# Side-chain changes in a minibinder against a probable Fe(2+)-trafficking protein

The target is a probable Fe(2+)-trafficking protein from Enterobacterales, possibly represented here by a single domain. Its site combines helical surface with neighboring loops and presents hydrophobic, polar and charged side chains.

Target sequence: MKKKFFCTFLNQTSEQLDFPPYPGALGIRIHNHISKEAWKIWQNYQTVLINEKKLNMININDRKLIEKKMIDFLFKKNQN

Starting binder, 86 residues: DSEEEEELVEALFDLLEEMVEVIAYLPDPEQRRFYRNKARDIRRMLDSPEDIKEALFILLQMLQQDTDSPNVKREVEKIMRKVVAQ

Modelled complex:
Amino acid sequence: MKKKFFCTFLNQTSEQLDFPPYPGALGIRIHNHISKEAWKIWQNYQTVLINEKKLNMININDRKLIEKKMIDFLFKKNQN
Amino acid sequence: DSEEEEELVEALFDLLEEMVEVIAYLPDPEQRRFYRNKARDIRRMLDSPEDIKEALFILLQMLQQDTDSPNVKREVEKIMRKVVAQ
């Protein structure tokens, strides 16, 4: 059964992700507040970000940049 | 501690090998080469288990986005769930 809840990114009711989509406490936060649709939008943006900035995932500074962008993207108050 | 960290690293490398098996099903040889090279980079990391986990997870997300194959997407999701559980 597909669980629906209020997605803070879309500012509307949407389908919840089946499991936390990211490790740790941040993953739990995303799971509780960010819908499956919103997560896909972030994933598309993440791919563009990595390719345009030529980020290397084995570099800790690049991973921290990606994580910061993720938090800003998903939880910023930039609602329509 | 050191023994627990070694066990975590071994578990993460096992999951990395599961991903490498999935890479073989990608139809584009250039994609297969790209992801195999990135997997090799992660396999050579001397960093903490948390660093390895983060790098592996990002690579899995990229692979999931780069394929149109529902079977590959589903297998990648299974691996991602195991990584999150570590």

In the starting design, binder helix 3 runs across the site, from the target's P21, Y22 and P23 to its M57 and R63. Helix 2 meets target I58, and helix 4 meets target F19. All structures and effects on binding are computational judgments, and none is measured. Each round is made from, and compared with, the best design so far.

## 1. D51→H/A55→V

The predicted effect of D51→H/A55→V is negative. Beforehand, binder D51 forms a salt bridge with target R63, and binder A55 lies against target M57. The variant cannot be placed reliably on the target, so its contacts are unknown. Loss of the charge pair and crowding at position 55 are both plausible causes, and the starting design is retained.

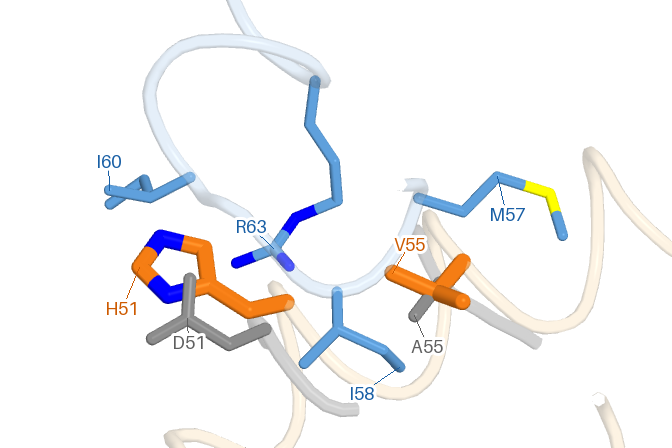
D51→H/A55→V near target M57, I58, I60 and R63, with old side chains in gray, new ones in orange and target residues in blue. The close-ups each come from a single predicted structure, whose polar contacts are dashed; only those that persist from model to model count as bonds in the text.

## 2. E54→V

E54→V is expected to enhance affinity. The binder's glutamate forms a salt bridge with target R63, whereas valine rests against that arginine, which still pairs with binder D51. Binder I42 and L46 now reach target I58, and binder I58 trades target R63 for I66, although binder L59 loses target M57. Nonpolar packing here seems to be worth more than an additional charge pair. The change is carried forward.

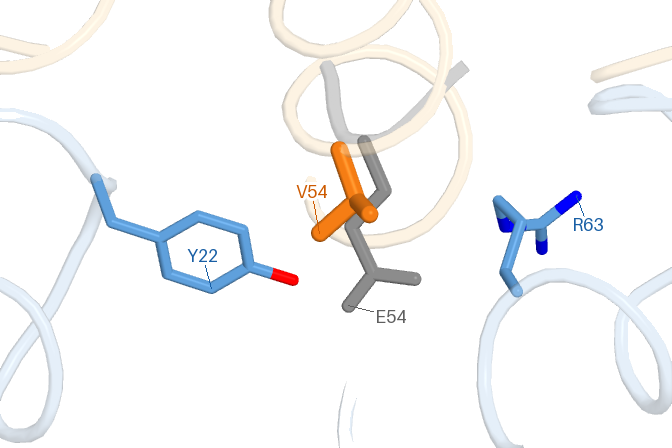
E54→V with target Y22 and R63.

## 3. I42→L/K53→R

With I42→L/K53→R, predicted binding is essentially unchanged. Both changes are conservative: binder L42 still meets target I58, and binder R53 touches target P23 as the lysine does. Binder L46 loses its contact with target I58, at no evident net cost. Neither change is kept.

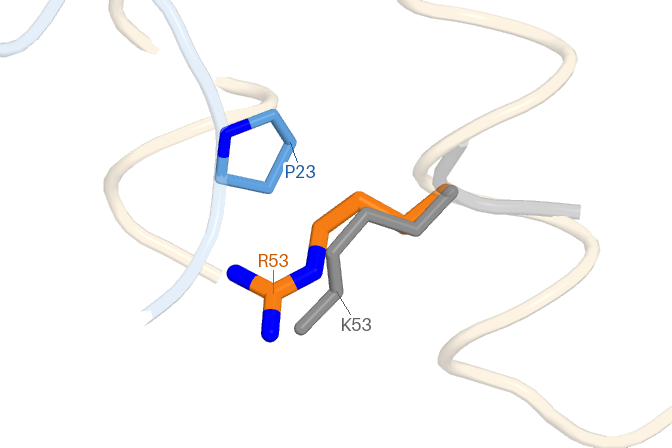
K53→R beside target P23.

## 4. D51→K/F57→M

D51→K/F57→M is predicted to bind worse and is set aside. Lysine at binder position 51 still touches target R63, but puts a positive charge beside it in place of the salt bridge. At binder position 57, phenylalanine spans target P21, Y22 and P23, while methionine reaches only P23. Either loss could account for the result.

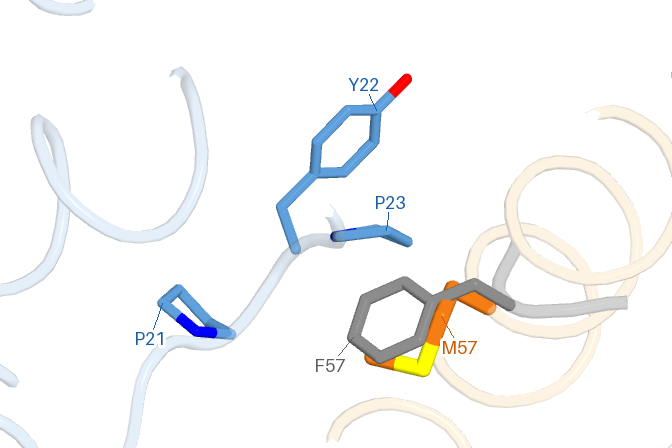
F57→M with target P21, Y22 and P23.

## 5. L46→V

L46→V is inferior by the score, so leucine stays. From a binder loop, L46 reaches target I58, but the shorter valine makes no consistent contact with the target. Binder I42 also loses target I58, while binder L59 regains target M57. The thinner hydrophobic cover over target I58 probably explains the decline.

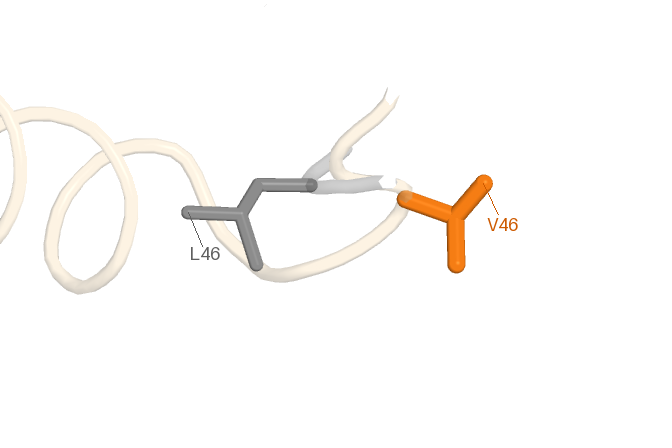
L46→V, with the old binder overlaid on the new pose and no target residue near enough to be drawn.

## 6. F57→R

F57→R is expected to reduce affinity sharply and is discarded. The binder's phenylalanine lies on the rings of target P21, Y22 and P23, and with arginine the complex has no dependable modelled arrangement. A long, charged side chain is presumably a poor match for this largely nonpolar patch.

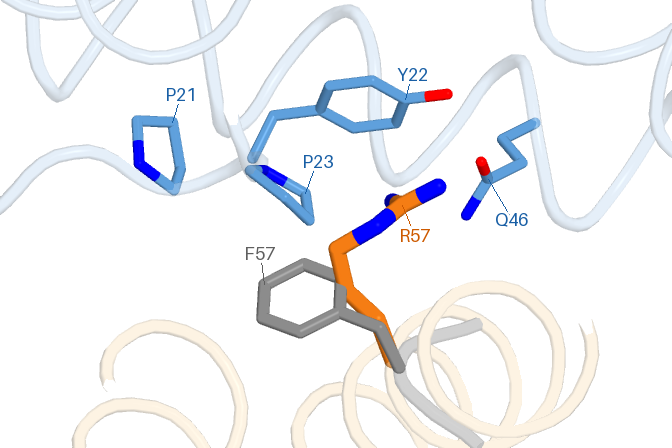
F57→R with target P21, Y22, P23 and Q46.

## 7. D51→A/V84→Y

For D51→A/V84→Y, predicted binding is reduced. Alanine at binder position 51 only grazes target R63, and binder D47 takes over the salt bridge. Tyrosine at binder position 84 meets target F19 and P20, whereas valine meets Y22 and P23, which binder V54 now touches. Binder I42 and L46 both lose target I58. The cost of this rearrangement cannot be assigned to either change, and both are dropped.

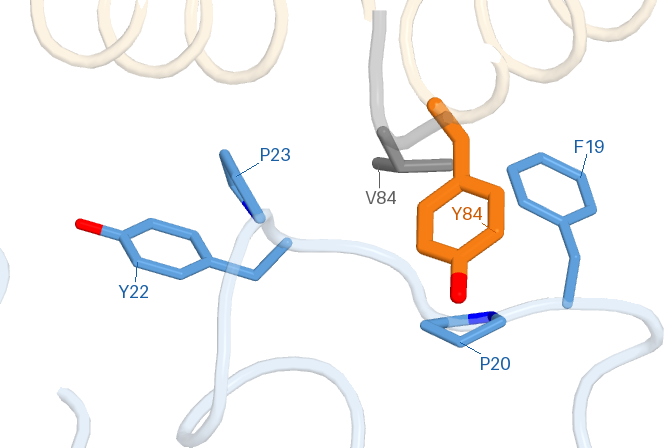
V84→Y with target F19, P20, Y22 and P23.

## 8. A55→S

The predicted effect of A55→S is strongly negative. The binder's alanine sits against target M57, while serine forms hydrogen bonds with the backbone of that residue and with target R63. Meanwhile, binder L46, V54 and I58 lose their contacts with target I58, R63 and I66, respectively. The hydroxyl appears to gain its polar partners at the expense of the surrounding packing, so alanine is retained.

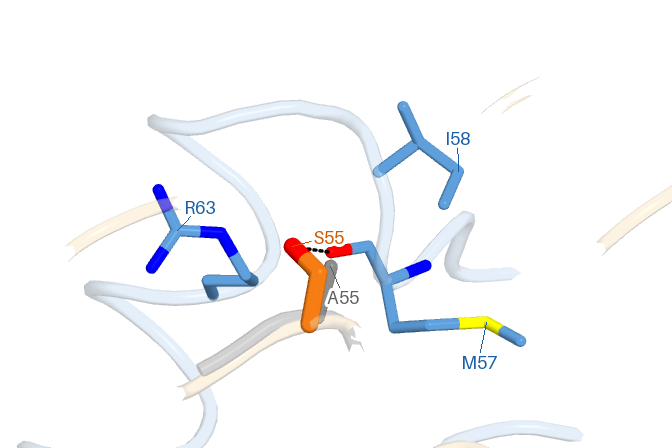
A55→S with target M57, I58 and R63.

## 9. D41→V

D41→V is predicted to bind worse and is not adopted. Aspartate and valine at this binder position both touch target I58. Binder L59 gains target M57, but binder M45, A55 and I58 lose target I58, M57 and I66, respectively. Although valine looks a natural partner for isoleucine, its branched shape may disturb the neighboring fit.

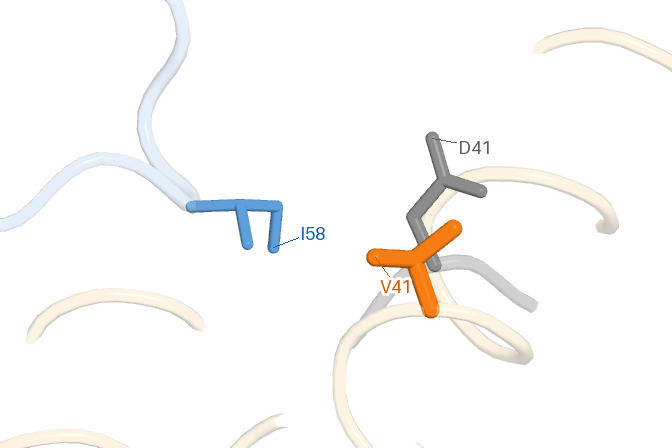
D41→V beside target I58.

## 10. K53→A

K53→A is superior by the score and is carried forward. Binder position 53 touches target P23 before and after, and no other contact changes, so the contacts do not explain the gain. One possibility is that a methyl group suffices against proline and avoids confining a flexible, charged chain. That would fit the lack of net benefit from the arginine-containing pair in round 3.

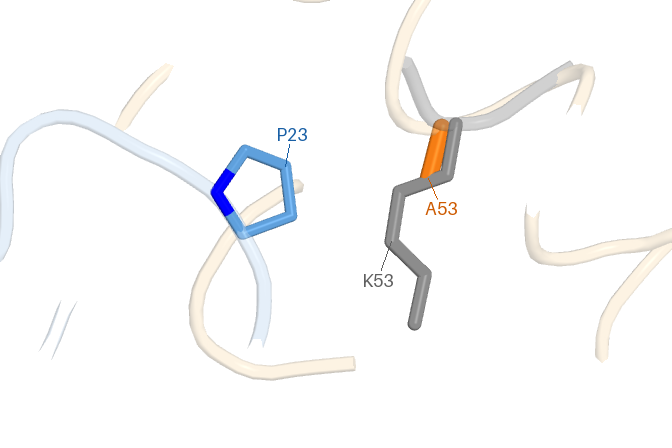
K53→A beside target P23.

## 11. I58→V

With I58→V, predicted binding is greatly reduced. The binder's isoleucine touches target M57 and I66, while valine, one carbon smaller, keeps only M57. The hydrogen bond from binder Q61 to target Q46 also disappears. The full reach of isoleucine seems necessary to seat this part of helix 3, and it is kept.

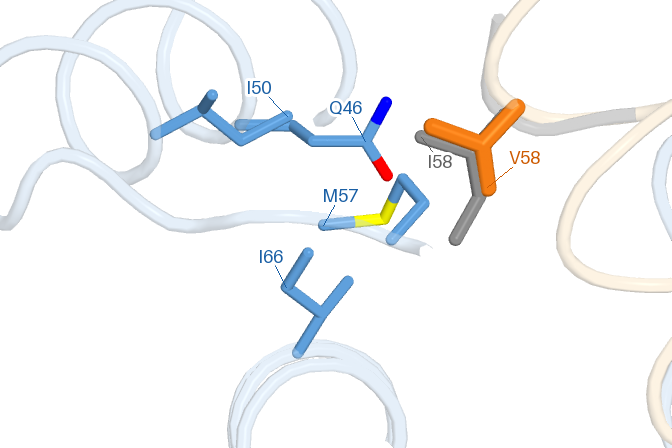
I58→V with target Q46, I50, M57 and I66.

## 12. M62→T

M62→T leaves predicted binding about the same. The binder's methionine lies against target I50, whereas threonine has no persistent partner on the target. Elsewhere, binder R81 gains a salt bridge with target D18, and binder K38 loses a hydrogen bond to target N56. The I50 contact may be dispensable, or its loss may be offset. The best design so far keeps methionine.

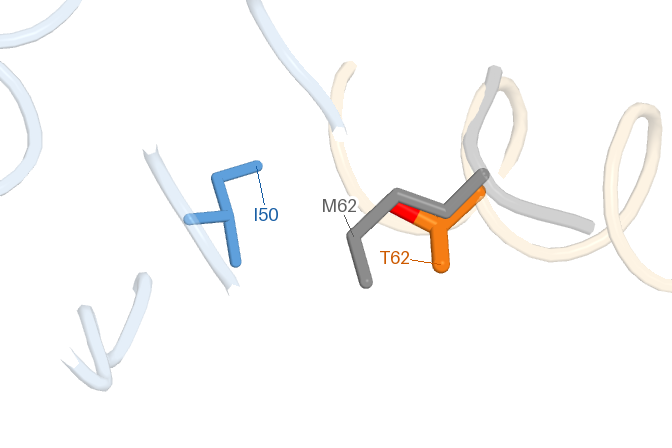
M62→T beside target I50.

## 13. Q65→M/E77→A

Q65→M/E77→A is expected to reduce affinity. At binder position 65, a hydrogen bond to target T47 gives way to methionine contacts with target Q43 and N44. Alanine at binder position 77 removes a negative charge near target D18, but keeps little of the glutamate's contact with target F19, which binder V84 now touches. Any relief of repulsion seems insufficient to cover the losses, and the pair is dropped.

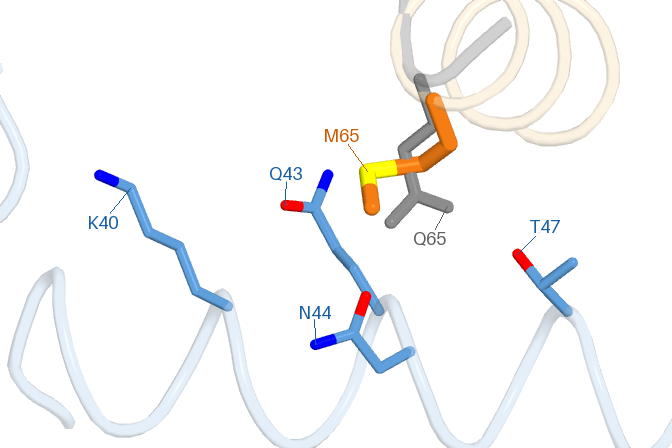
Q65→M with target K40, Q43, N44 and T47.

## 14. K38→I

The predicted effect of K38→I is neutral, and the change is not kept. The binder's lysine donates a hydrogen bond to target N56, while isoleucine only brushes target I58. That hydrogen bond therefore appears to contribute little.

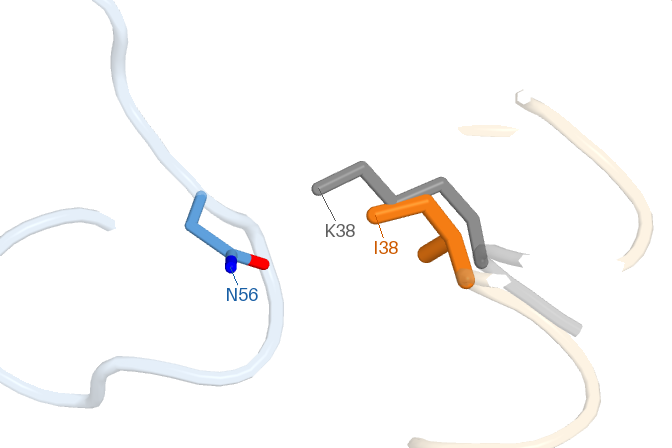
K38→I near target N56.

## 15. Q61→L

Q61→L is inferior by the score. The binder's glutamine forms a hydrogen bond with target Q46. Leucine instead lies against target W39 and Q43, and both its backbone and binder Q64 form hydrogen bonds with Q43. However, binder K38, Q65 and V84 lose their contacts with target N56, T47 and Y22, respectively. A side-chain amide seems better suited to this polar stretch of target helix, so glutamine stays.

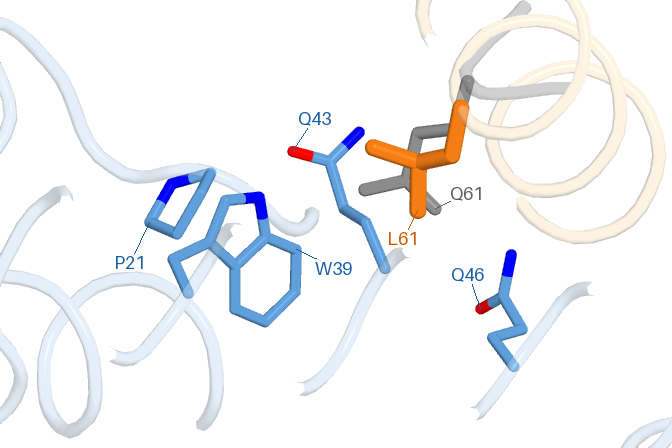
Q61→L with target P21, W39, Q43 and Q46.

## 16. K38→S/F57→V

K38→S/F57→V is predicted to bind much better, and both changes are carried forward. Serine at binder position 38 gives up the hydrogen bond to target N56 and has no regular target contact. Valine at binder position 57 keeps target Y22 and P23 but releases P21. Binder L59 regains target M57, and binder Q61 now lies against target Q43 and forms a hydrogen bond with it.

A compact nonpolar residue at position 57 may let helix 3 settle more closely than the longer phenylalanine, methionine or arginine would. Neither change is tested alone, however, so the gain belongs to the pair.

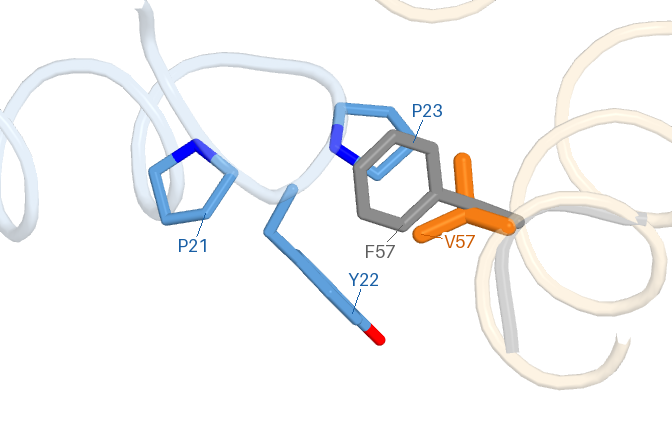
F57→V with target P21, Y22 and P23.

## 17. Q65→S

After Q65→S, predicted binding is reduced. In the best design so far, binder Q65 only skims target Q43, N44 and T47, whereas serine forms a hydrogen bond with T47. Binder Q61 gains contact with target W39 but loses its hydrogen bond to target Q43, which binder Q64 takes up. Binder A53 also leaves target P23. These shifts may outweigh the new bond, and glutamine is retained.

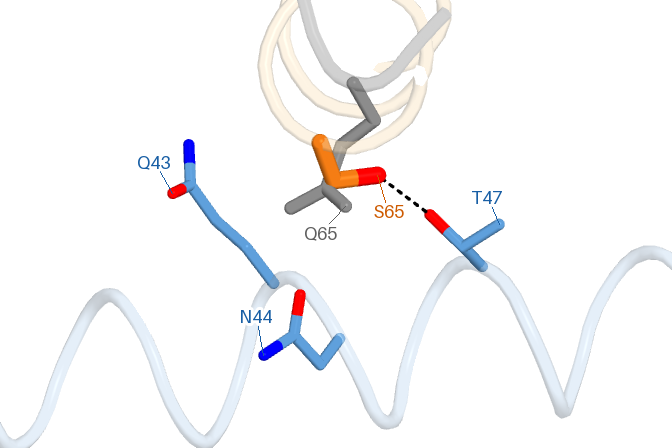
Q65→S with target Q43, N44 and T47.

## 18. S2→P

S2→P makes no appreciable difference to predicted binding and is not kept. Neither residue, at the start of binder helix 1, engages the target consistently. Binder V84 loses its contact with target F19 without apparent consequence.

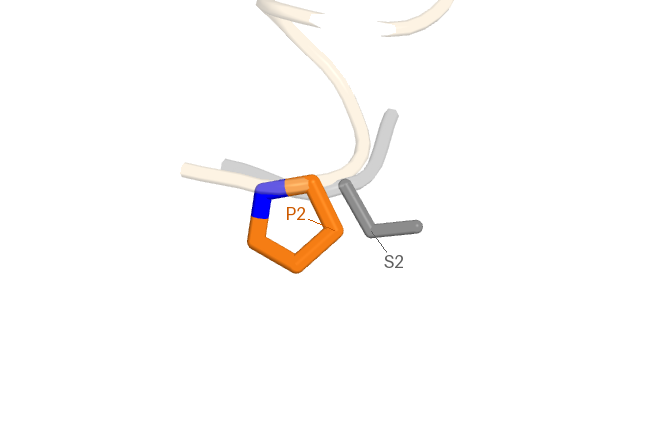
S2→P, with no target residue near enough to be drawn.

## The final design and what the predictions favor

The best design overall comes from round 16 and carries K38→S/K53→A/E54→V/F57→V. It is predicted to bind far better than the starting design, and its interface is modelled with confidence.

Final sequence: DSEEEEELVEALFDLLEEMVEVIAYLPDPEQRRFYRNSARDIRRMLDSPEDIAVALVILLQMLQQDTDSPNVKREVEKIMRKVVAQ

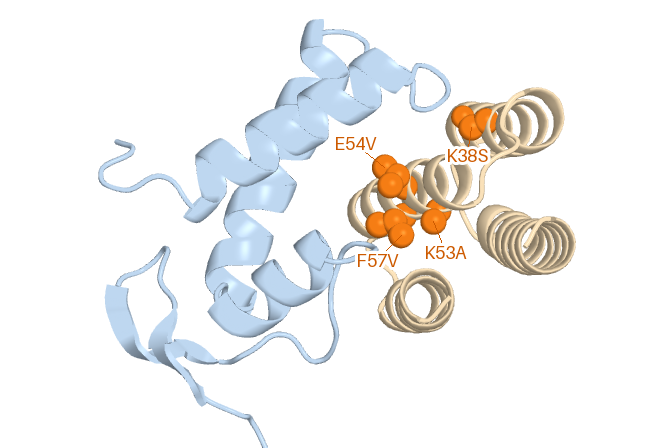
The whole final complex, with the target in pale blue, the binder in pale orange and side chains that differ from the start as orange spheres.

The predictions favor a helix 3 that presents compact nonpolar side chains to the target's Y22, P23 and R63, as binder A53, V54 and V57 do. The support for V57 comes only in combination with S38. Around target M57 and I66, the preferred binder residues are a small, nonpolar alanine at 55 and a full-length isoleucine at 58, with L59 alongside. Binder D41, I42, M45 and L46 cover target I58, and on helix 4, binder E77, M80, R81 and V84 surround target F19.

Polar contacts are favored at selected positions. Binder Q61 forms hydrogen bonds with target Q43, Q46 and the backbone of P21, and glutamine is also preferred at 65. Binder D51 pairs with target R63, and every variant replacing it is predicted to bind worse, though each carries a second change.

The predictions argue most strongly against arginine at binder position 57, serine at 55 and valine at 58, and also against valine at 41 or 46 and leucine at 61. Positions 2, 38 and 62 appear more tolerant. On this target, an added hydrogen bond or hydrophobic group is not favored when the neighboring contacts suffer for it.